Side-chain replacements in a minibinder against kynureninase

The target is kynureninase from Rhodobacterales, possibly a single domain of it: MDIWDDIDLGDIRRHSIALSEMFIAEVEALCPMLTLASPRDPSARGSQASFQFEHGYAAMQALIAQGVIGDFRAPDLMRFGFAPLYIGADDVKEAARRLAHVMQNRLWDDSVYQARAAVT

The starting design is a 90-residue minibinder: GSYFFFLAFAVSDDESYEKFTEAAEEAAEMFLEAYDKKDSRFSDEELRKIFDSFFSKLRKLAKKVLKKGNSRVIVFFAFDIDDDLFDFLQ

Computed backbone of the complex, before any changes:
């Protein structure tokens, strides 16, 4: 959702909220195995959305292989930053679909990703 | 935790080096502006070096992923200076 085209809405913060809300909604609809770890209230949430998954490192590596680059924070957080430059609603929806592809097909369940559980 | 910065952008097969450079410079300026009042143990010059090194690595990763047949790479990066500084200073 692009918010209104009011010029004062060039605030990256407002755009970040709109895109992160869309991402959260899409991911929760498609990926019931992921648990939102960020506050649901957008006024309390920073410019990020994090999801908890027991095998989050492997899931993030599999997601990166599908062309969506996020972050992993031990022990189990998949973190996505939303201070957008050159990104819109279509990109967010596509990213959610690629994450769903990873999760629904268990692409993270591959020995190439799990042998290096992040330690240190 | 400590010093977070967030960056989201998308690139395609025809995305130029200049767009990556512009995104990196904009992200670094936004971070330095937002956190210059913190009790940081790092100078502005050290922070710029960290961002340059990080975005060089990110650009390589995005190009590798694009070369593998993805028509578009979508980046939702979250950056934690305290954890990432050590890796980049290596």
């Amino acid at each position: 959702m692009d918010i209104w085209d009011d010029i004062d809405l060039g605030d990256i913060r407002r755009h970040s909220i709109a895109l992160s809300e869309m991402f959260i909604a899409e991911v929760e609809a498609l990926c019931p195995m992921l648990t939102l770890a960020s506050p649901r209230d957008p006024s309390a949430r920073g410019s990020q959305a994090s999801f908890q998954f027991e095998h989050g490192y492997a899931a993030m590596q599999a997601l990166i292989a599908q062309g969506v680059i996020g972050d992993f924070r031990a022990p189990d957080l998949m973190r996505f930053g939303f201070a957008p430059l050159y990104i819109g609603a279509d990109d967010v929806k596509e990213a959610a679909r690629r994450l769903a592809h990873v999760m629904q097909n268990r692409l993270w369940d591959d020995s190439v990703y799990q042998a290096r559980a992040a330690v240190t | 935790g400590s010093y977070f910065f967030f960056l989201a952008f998308a690139v395609s097969d025809d995305e130029s080096y200049e767009k990556f450079t512009e995104a990196a410079e904009e992200a670094a300026e936004m971070f330095l502006e937002a956190y210059d009042k913190k009790d940081s143990r790092f100078s502005d010059e050290e922070l710029r070096k960290i961002f340059d090194s990080f975005f060089s690595k990110l650009r390589k990763l995005a190009k590798k992923v694009l070369k593998k047949g993805n028509s578009r790479v979508i980046v939702f990066f979250a950056f934690d200076i305290d954890d990432d500084l050590f890796d980049f200073l290596q």

The site centres on the target's residues 64 to 98. The binder's first strand makes backbone hydrogen bonds with target Ala83, Leu85 and Tyr86, and its second with target Gly67, Ile69 and Gly81. Here the target offers hydrophobic side chains, including Phe80, Phe82 and Ile87, and charged ones, including Arg73, Asp91 and Arg98. All structures and binding effects are computed rather than measured, and may be mistaken. Residues belong to the binder unless marked as the target's.

Trial 1, Arg72Asn, is predicted to diminish binding greatly. Arg72 sits in a loop, forming a salt bridge with target Asp91 and a backbone hydrogen bond to target Arg98. The variant cannot be placed reliably on the target, perhaps because a short, neutral asparagine cannot supply that charge pairing. The starting design remains the running best.

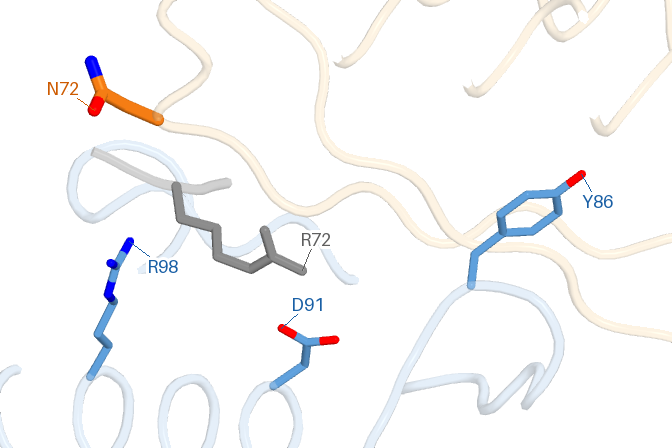
Arg72Asn, with the old side chain gray, the new one orange, and target Tyr86, Asp91 and Arg98 blue. In every panel, a dashed line is a polar contact in that particular model; the text goes by what most predictions agree on, which may be fewer bonds.

Trial 2 combines Phe6Trp, Glu26Phe, Ile74His and Phe76Ser, and underperforms badly in silico. On the second strand, Ile74 lies against target Asp91, Glu94 and Ala95, while Phe76 fills a hydrophobic patch that includes target Phe80, Phe82 and Ile87. No dependable bound arrangement emerges. Making both positions polar is a plausible cause, though the other replacements may contribute.

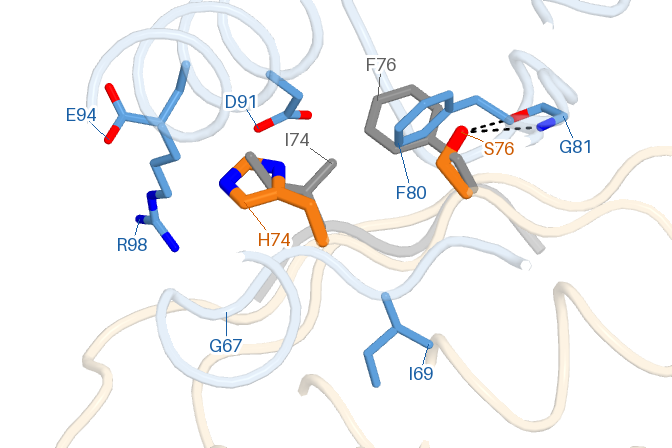
Phe76Ser and Ile74His near target Ile69, Phe80, Asp91 and Glu94.

Trial 3, Ala8Ser with Ala10Val, is predicted to boost binding and becomes the running best. On the first strand, Ala8 touches target Phe82 and Ile87. Serine keeps the latter contact and hydrogen bonds to the backbone of target Gly81 and Ala83. Val10 only grazes the target, without alanine's backbone bond to target Tyr86. A small hydroxyl satisfying backbone groups may explain the gain, but neither replacement is tested alone.

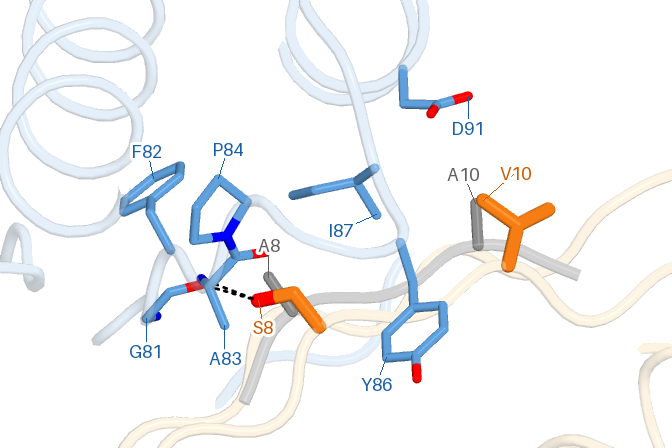
Ala8Ser and Ala10Val near target Gly81, Ala83, Tyr86 and Ile87.

In trial 4, Ser8Leu and Phe76Val, predicted binding is sharply reduced. The complex is too uncertain to show new contacts. Leucine lacks the hydroxyl that Ser8 offers the target backbone, and valine may be too short to reach target Phe80 and Phe82. Either could account for the loss.

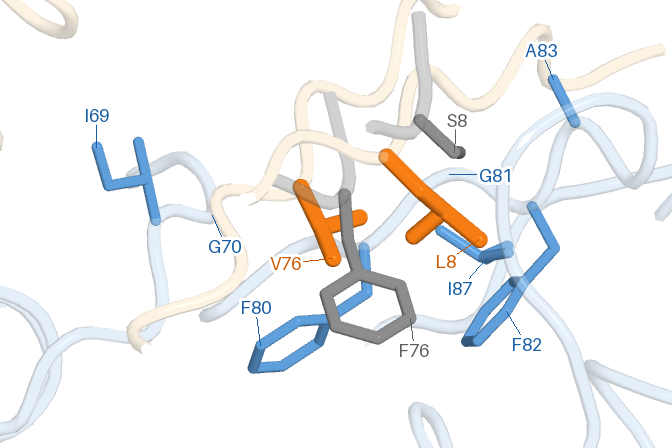
Phe76Val and Ser8Leu laid onto the earlier design's pose, near target Phe80, Phe82 and Ala83.

Trial 5, Arg72Lys alone, outperforms the running best in silico and is carried forward. Lysine retains the salt bridge with target Asp91 and the backbone hydrogen bond to target Arg98, while the close approach of positive charges between Arg72 and target Arg98 disappears. Together with the asparagine result, this suggests that the position needs a positive charge held clear of the target's arginine.

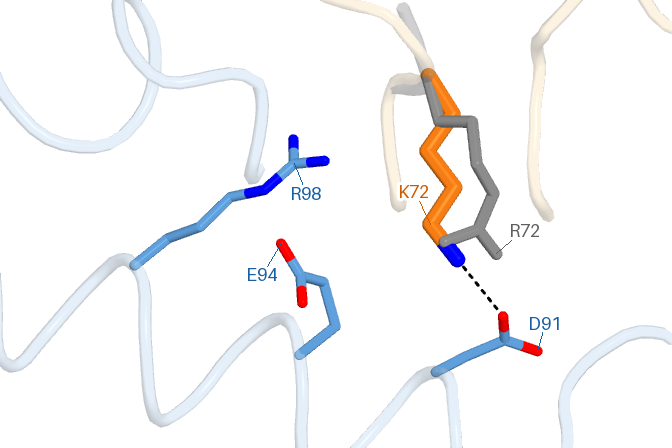
Arg72Lys near target Asp91, Glu94 and Arg98.

Trial 6 brings Phe4Met, Phe6Trp, Asn70Asp and Asp87Gln, and is predicted to bind far worse. Met4 and Trp6 give up the phenylalanines' close contact with target Gln48, although tryptophan adds a hydrogen bond to the backbone of target Ser47. In the loops, Asp70 loses asparagine's bond to the backbone of target Ala65, and Gln87 loses a salt bridge with target Arg73. These losses may add up.

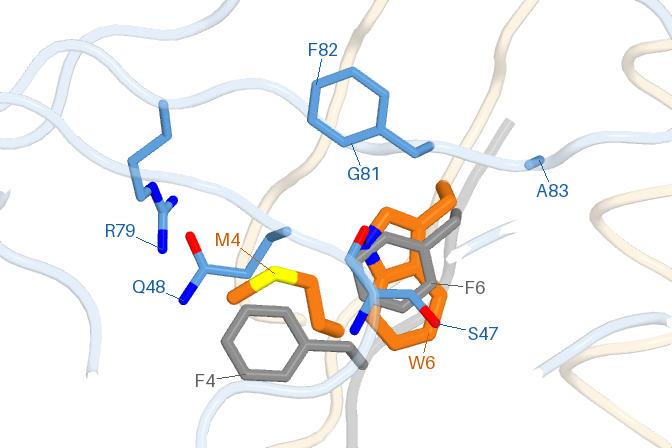
Phe6Trp and Phe4Met near target Ser47, Gln48 and Arg79.

With Glu26Lys, Met30Leu, Ala62Pro and Asn70Ala, trial 7 has reduced predicted binding. Lys26, on the first helix, trades a hydrogen bond to target Tyr86 for contact with target Trp4, and Ala70 lacks the bond to target Ala65. Leu30 has no stable partner. Pro62 rests against target Ile69 but may strain the second helix, so the lost hydrogen bonds are only one possible explanation.

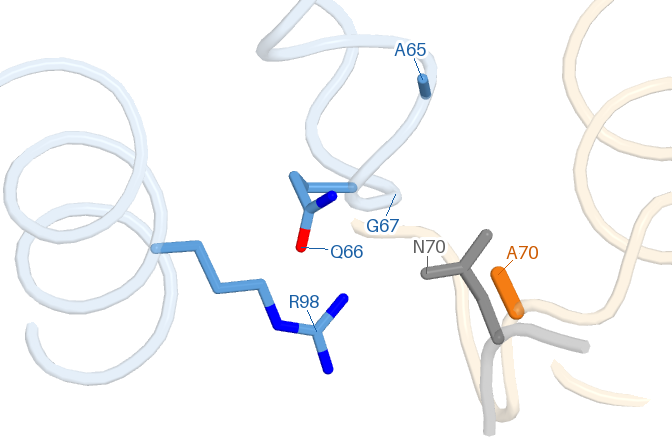
Asn70Ala near target Ala65, Gln66 and Gly67.

Trial 8, Phe4Leu and Asp80Ala, underperforms in silico. Leucine meets target Gln48 as phenylalanine does, and position 80 only brushes target Arg79 with either side chain. The contacts do not explain the decline.

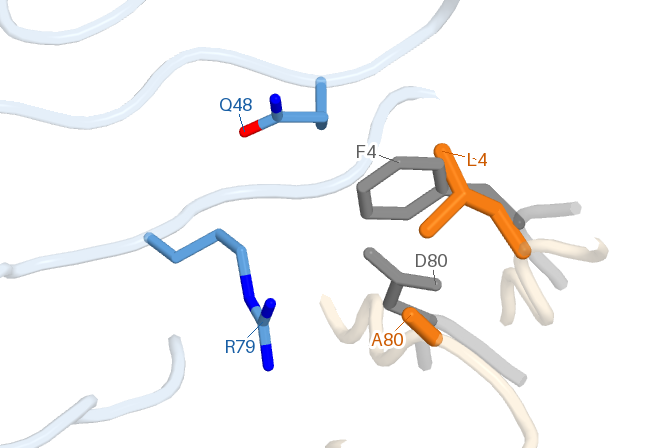
Phe4Leu and Asp80Ala near target Gln48 and Arg79.

Trial 9 combines Leu7Phe, Phe76Leu, Phe77Gly and Asp80Asn, and is predicted to bind better, so all four join the running best. Leu76 preserves the backbone bonds to target Ile69 and Gly81 and the packing with target Phe80 and Phe82. It gives up the rest of phenylalanine's patch but reaches target Phe23. The other replaced residues have little contact before or after. Elsewhere, Phe4, Leu58 and Phe79 gain contact with target Arg79, Ile69 and Asp71, respectively. The binder may be seating differently, but no single replacement can take the credit.

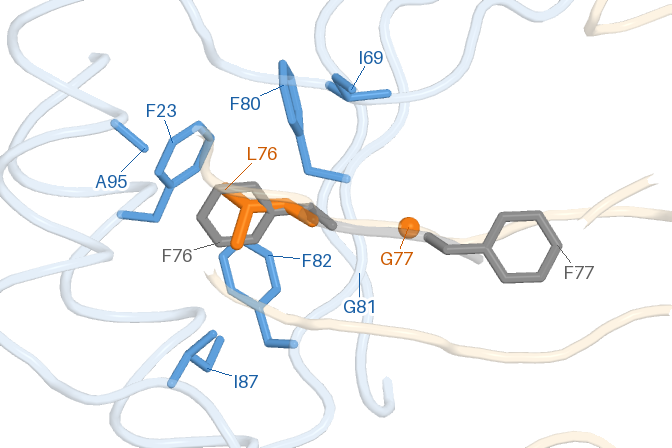
Phe76Leu and Phe77Gly near target Phe23, Ile69, Phe80 and Phe82.

Trial 10, Val65Leu, leaves predicted binding essentially unchanged and is not kept. From the second helix, valine touches target Ile64, and the longer leucine also reaches target Ala65 and Ile69. Leu61 meanwhile loses contact with target Ile64, which may cancel the benefit.

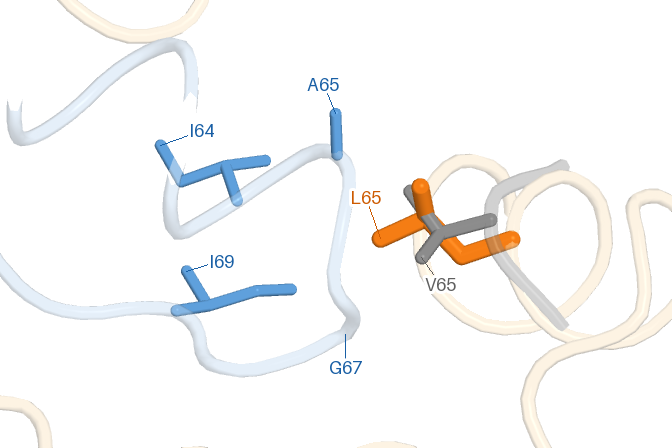
Val65Leu near target Ile64, Ala65 and Ile69.

In trial 11, Asp83Pro, predicted binding is about the same, and the running best stands. This loop aspartate now only skims target Arg73 and Arg79, so proline probably gives up little by making no lasting contact. A new hydrogen bond from Asn80 to target Arg79 brings no evident net gain.

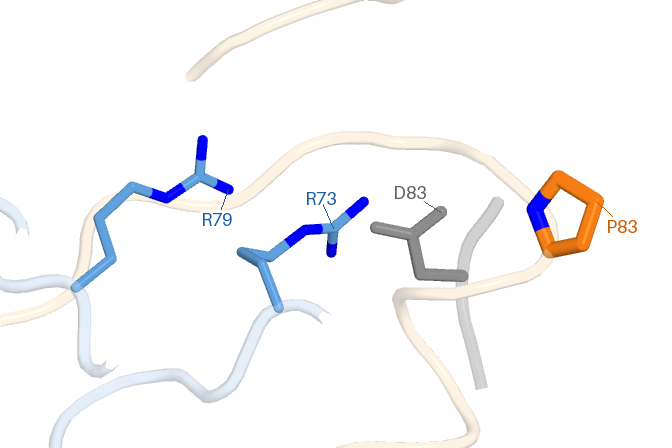
Asp83Pro near target Arg73 and Arg79.

Trial 12, Ser8Ile with Val10Arg, is predicted to diminish binding severely. No trustworthy placement is found. Isoleucine removes the hydroxyl and adds bulk beside target Gly81 and Ala83, as leucine does in trial 4. Arginine could in principle pair with target Asp91, which Val10 touches, but may be too large here.

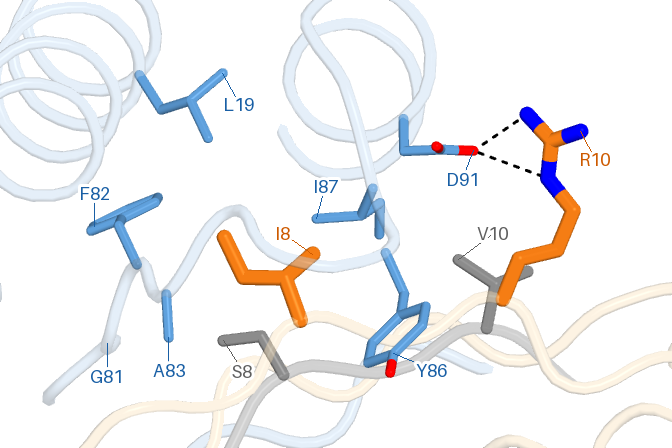
Ser8Ile and Val10Arg near target Gly81, Ala83 and Asp91.

Trial 13, Leu58Lys and Leu85Val, roughly ties the running best in silico and is not adopted. Lys58, on the second helix, keeps leucine's contact with target Ile69, adding a hydrogen bond to the backbone of target Gly70 and a salt bridge with target Asp71. However, positions 85 and 79 lose contact with that aspartate, so the polar gains may merely offset lost packing.

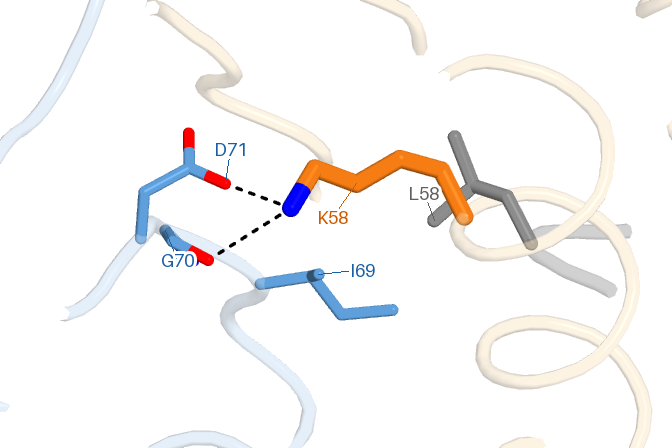
Leu58Lys near target Ile69, Gly70 and Asp71.

Trial 14, Val10Thr and Val75Met, is predicted to bind much worse. These strand positions keep their respective partners, target Asp91 and Ile69, while Val73 loses contact with target Gly67. So small a change in contacts leaves the size of the drop unexplained.

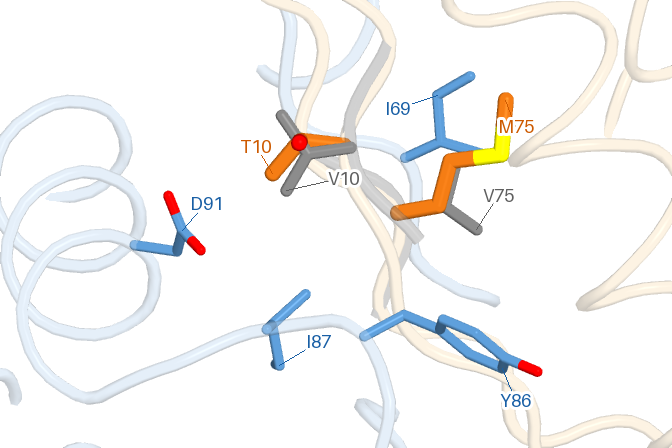
Val10Thr and Val75Met near target Ile69, Tyr86 and Asp91.

In trial 15, Ile74Ser, Leu76Asn, Phe79Lys and Phe88Ile, predicted binding is greatly reduced. The first three turn hydrophobic residues of the second strand polar. The fourth removes a loop ring that spreads across target Tyr57, Met60, Gln61, Ile64 and Phe72. The variant has no well-defined binding mode, plausibly because so much nonpolar surface is gone.

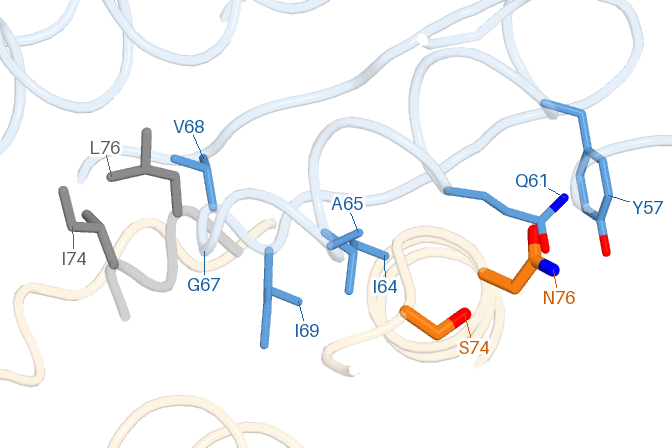
Leu76Asn and Ile74Ser laid onto the earlier design's pose, with target Ile64, Gly67, Val68 and Ile69.

Trial 16, Leu76Lys, underperforms heavily in silico. Leucine sits among target Phe23, Phe80 and Phe82, and with lysine no reliable complex is modelled. This lone replacement isolates position 76, and the likely reason is the cost of burying a charge among aromatic rings.

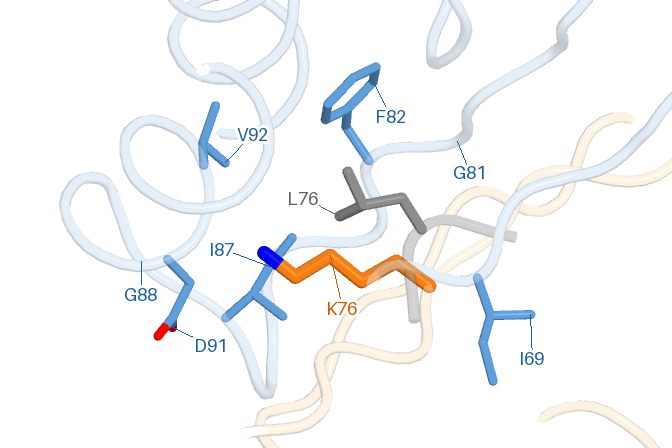
Leu76Lys laid onto the earlier design's pose, near target Ile69, Phe82 and Ile87.

The overall best is the design from trial 9, predicted to bind far better than the start. It carries Leu7Phe, Ala8Ser, Ala10Val, Arg72Lys, Phe76Leu, Phe77Gly and Asp80Asn: GSYFFFFSFVVSDDESYEKFTEAAEEAAEMFLEAYDKKDSRFSDEELRKIFDSFFSKLRKLAKKVLKKGNSKVIVLGAFNIDDDLFDFLQ

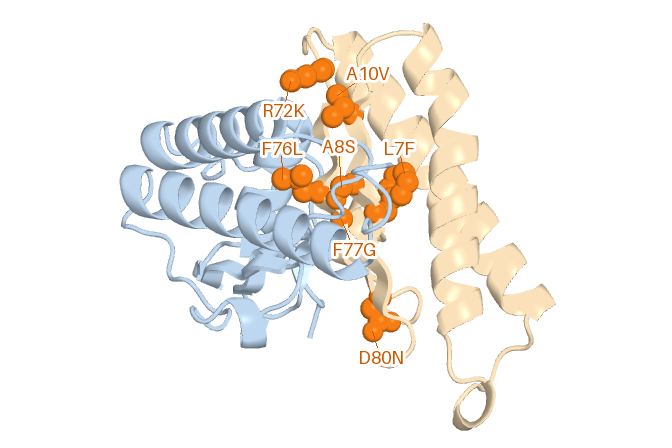
The whole final complex, with the target pale blue, the binder pale orange and side chains that differ from the start as orange spheres.

The predictions favor a binder whose second strand pairs with the target backbone through positions 74 and 76 and stays hydrophobic there. Position 76 suits leucine or phenylalanine against target Phe80 and Phe82. Position 72 suits a positive charge beside target Asp91, with lysine preferred over arginine. On the weaker evidence of combined replacements, the predictions also favor a small residue, preferably serine, at 8, valines at 10 and 75, hydrogen-bonding Glu26 and Asn70, and phenylalanines at 4, 6 and 88. They argue most directly against lysine at 76 and asparagine at 72, and more tentatively against bulk at 8 or other polar side chains at 74 and 76.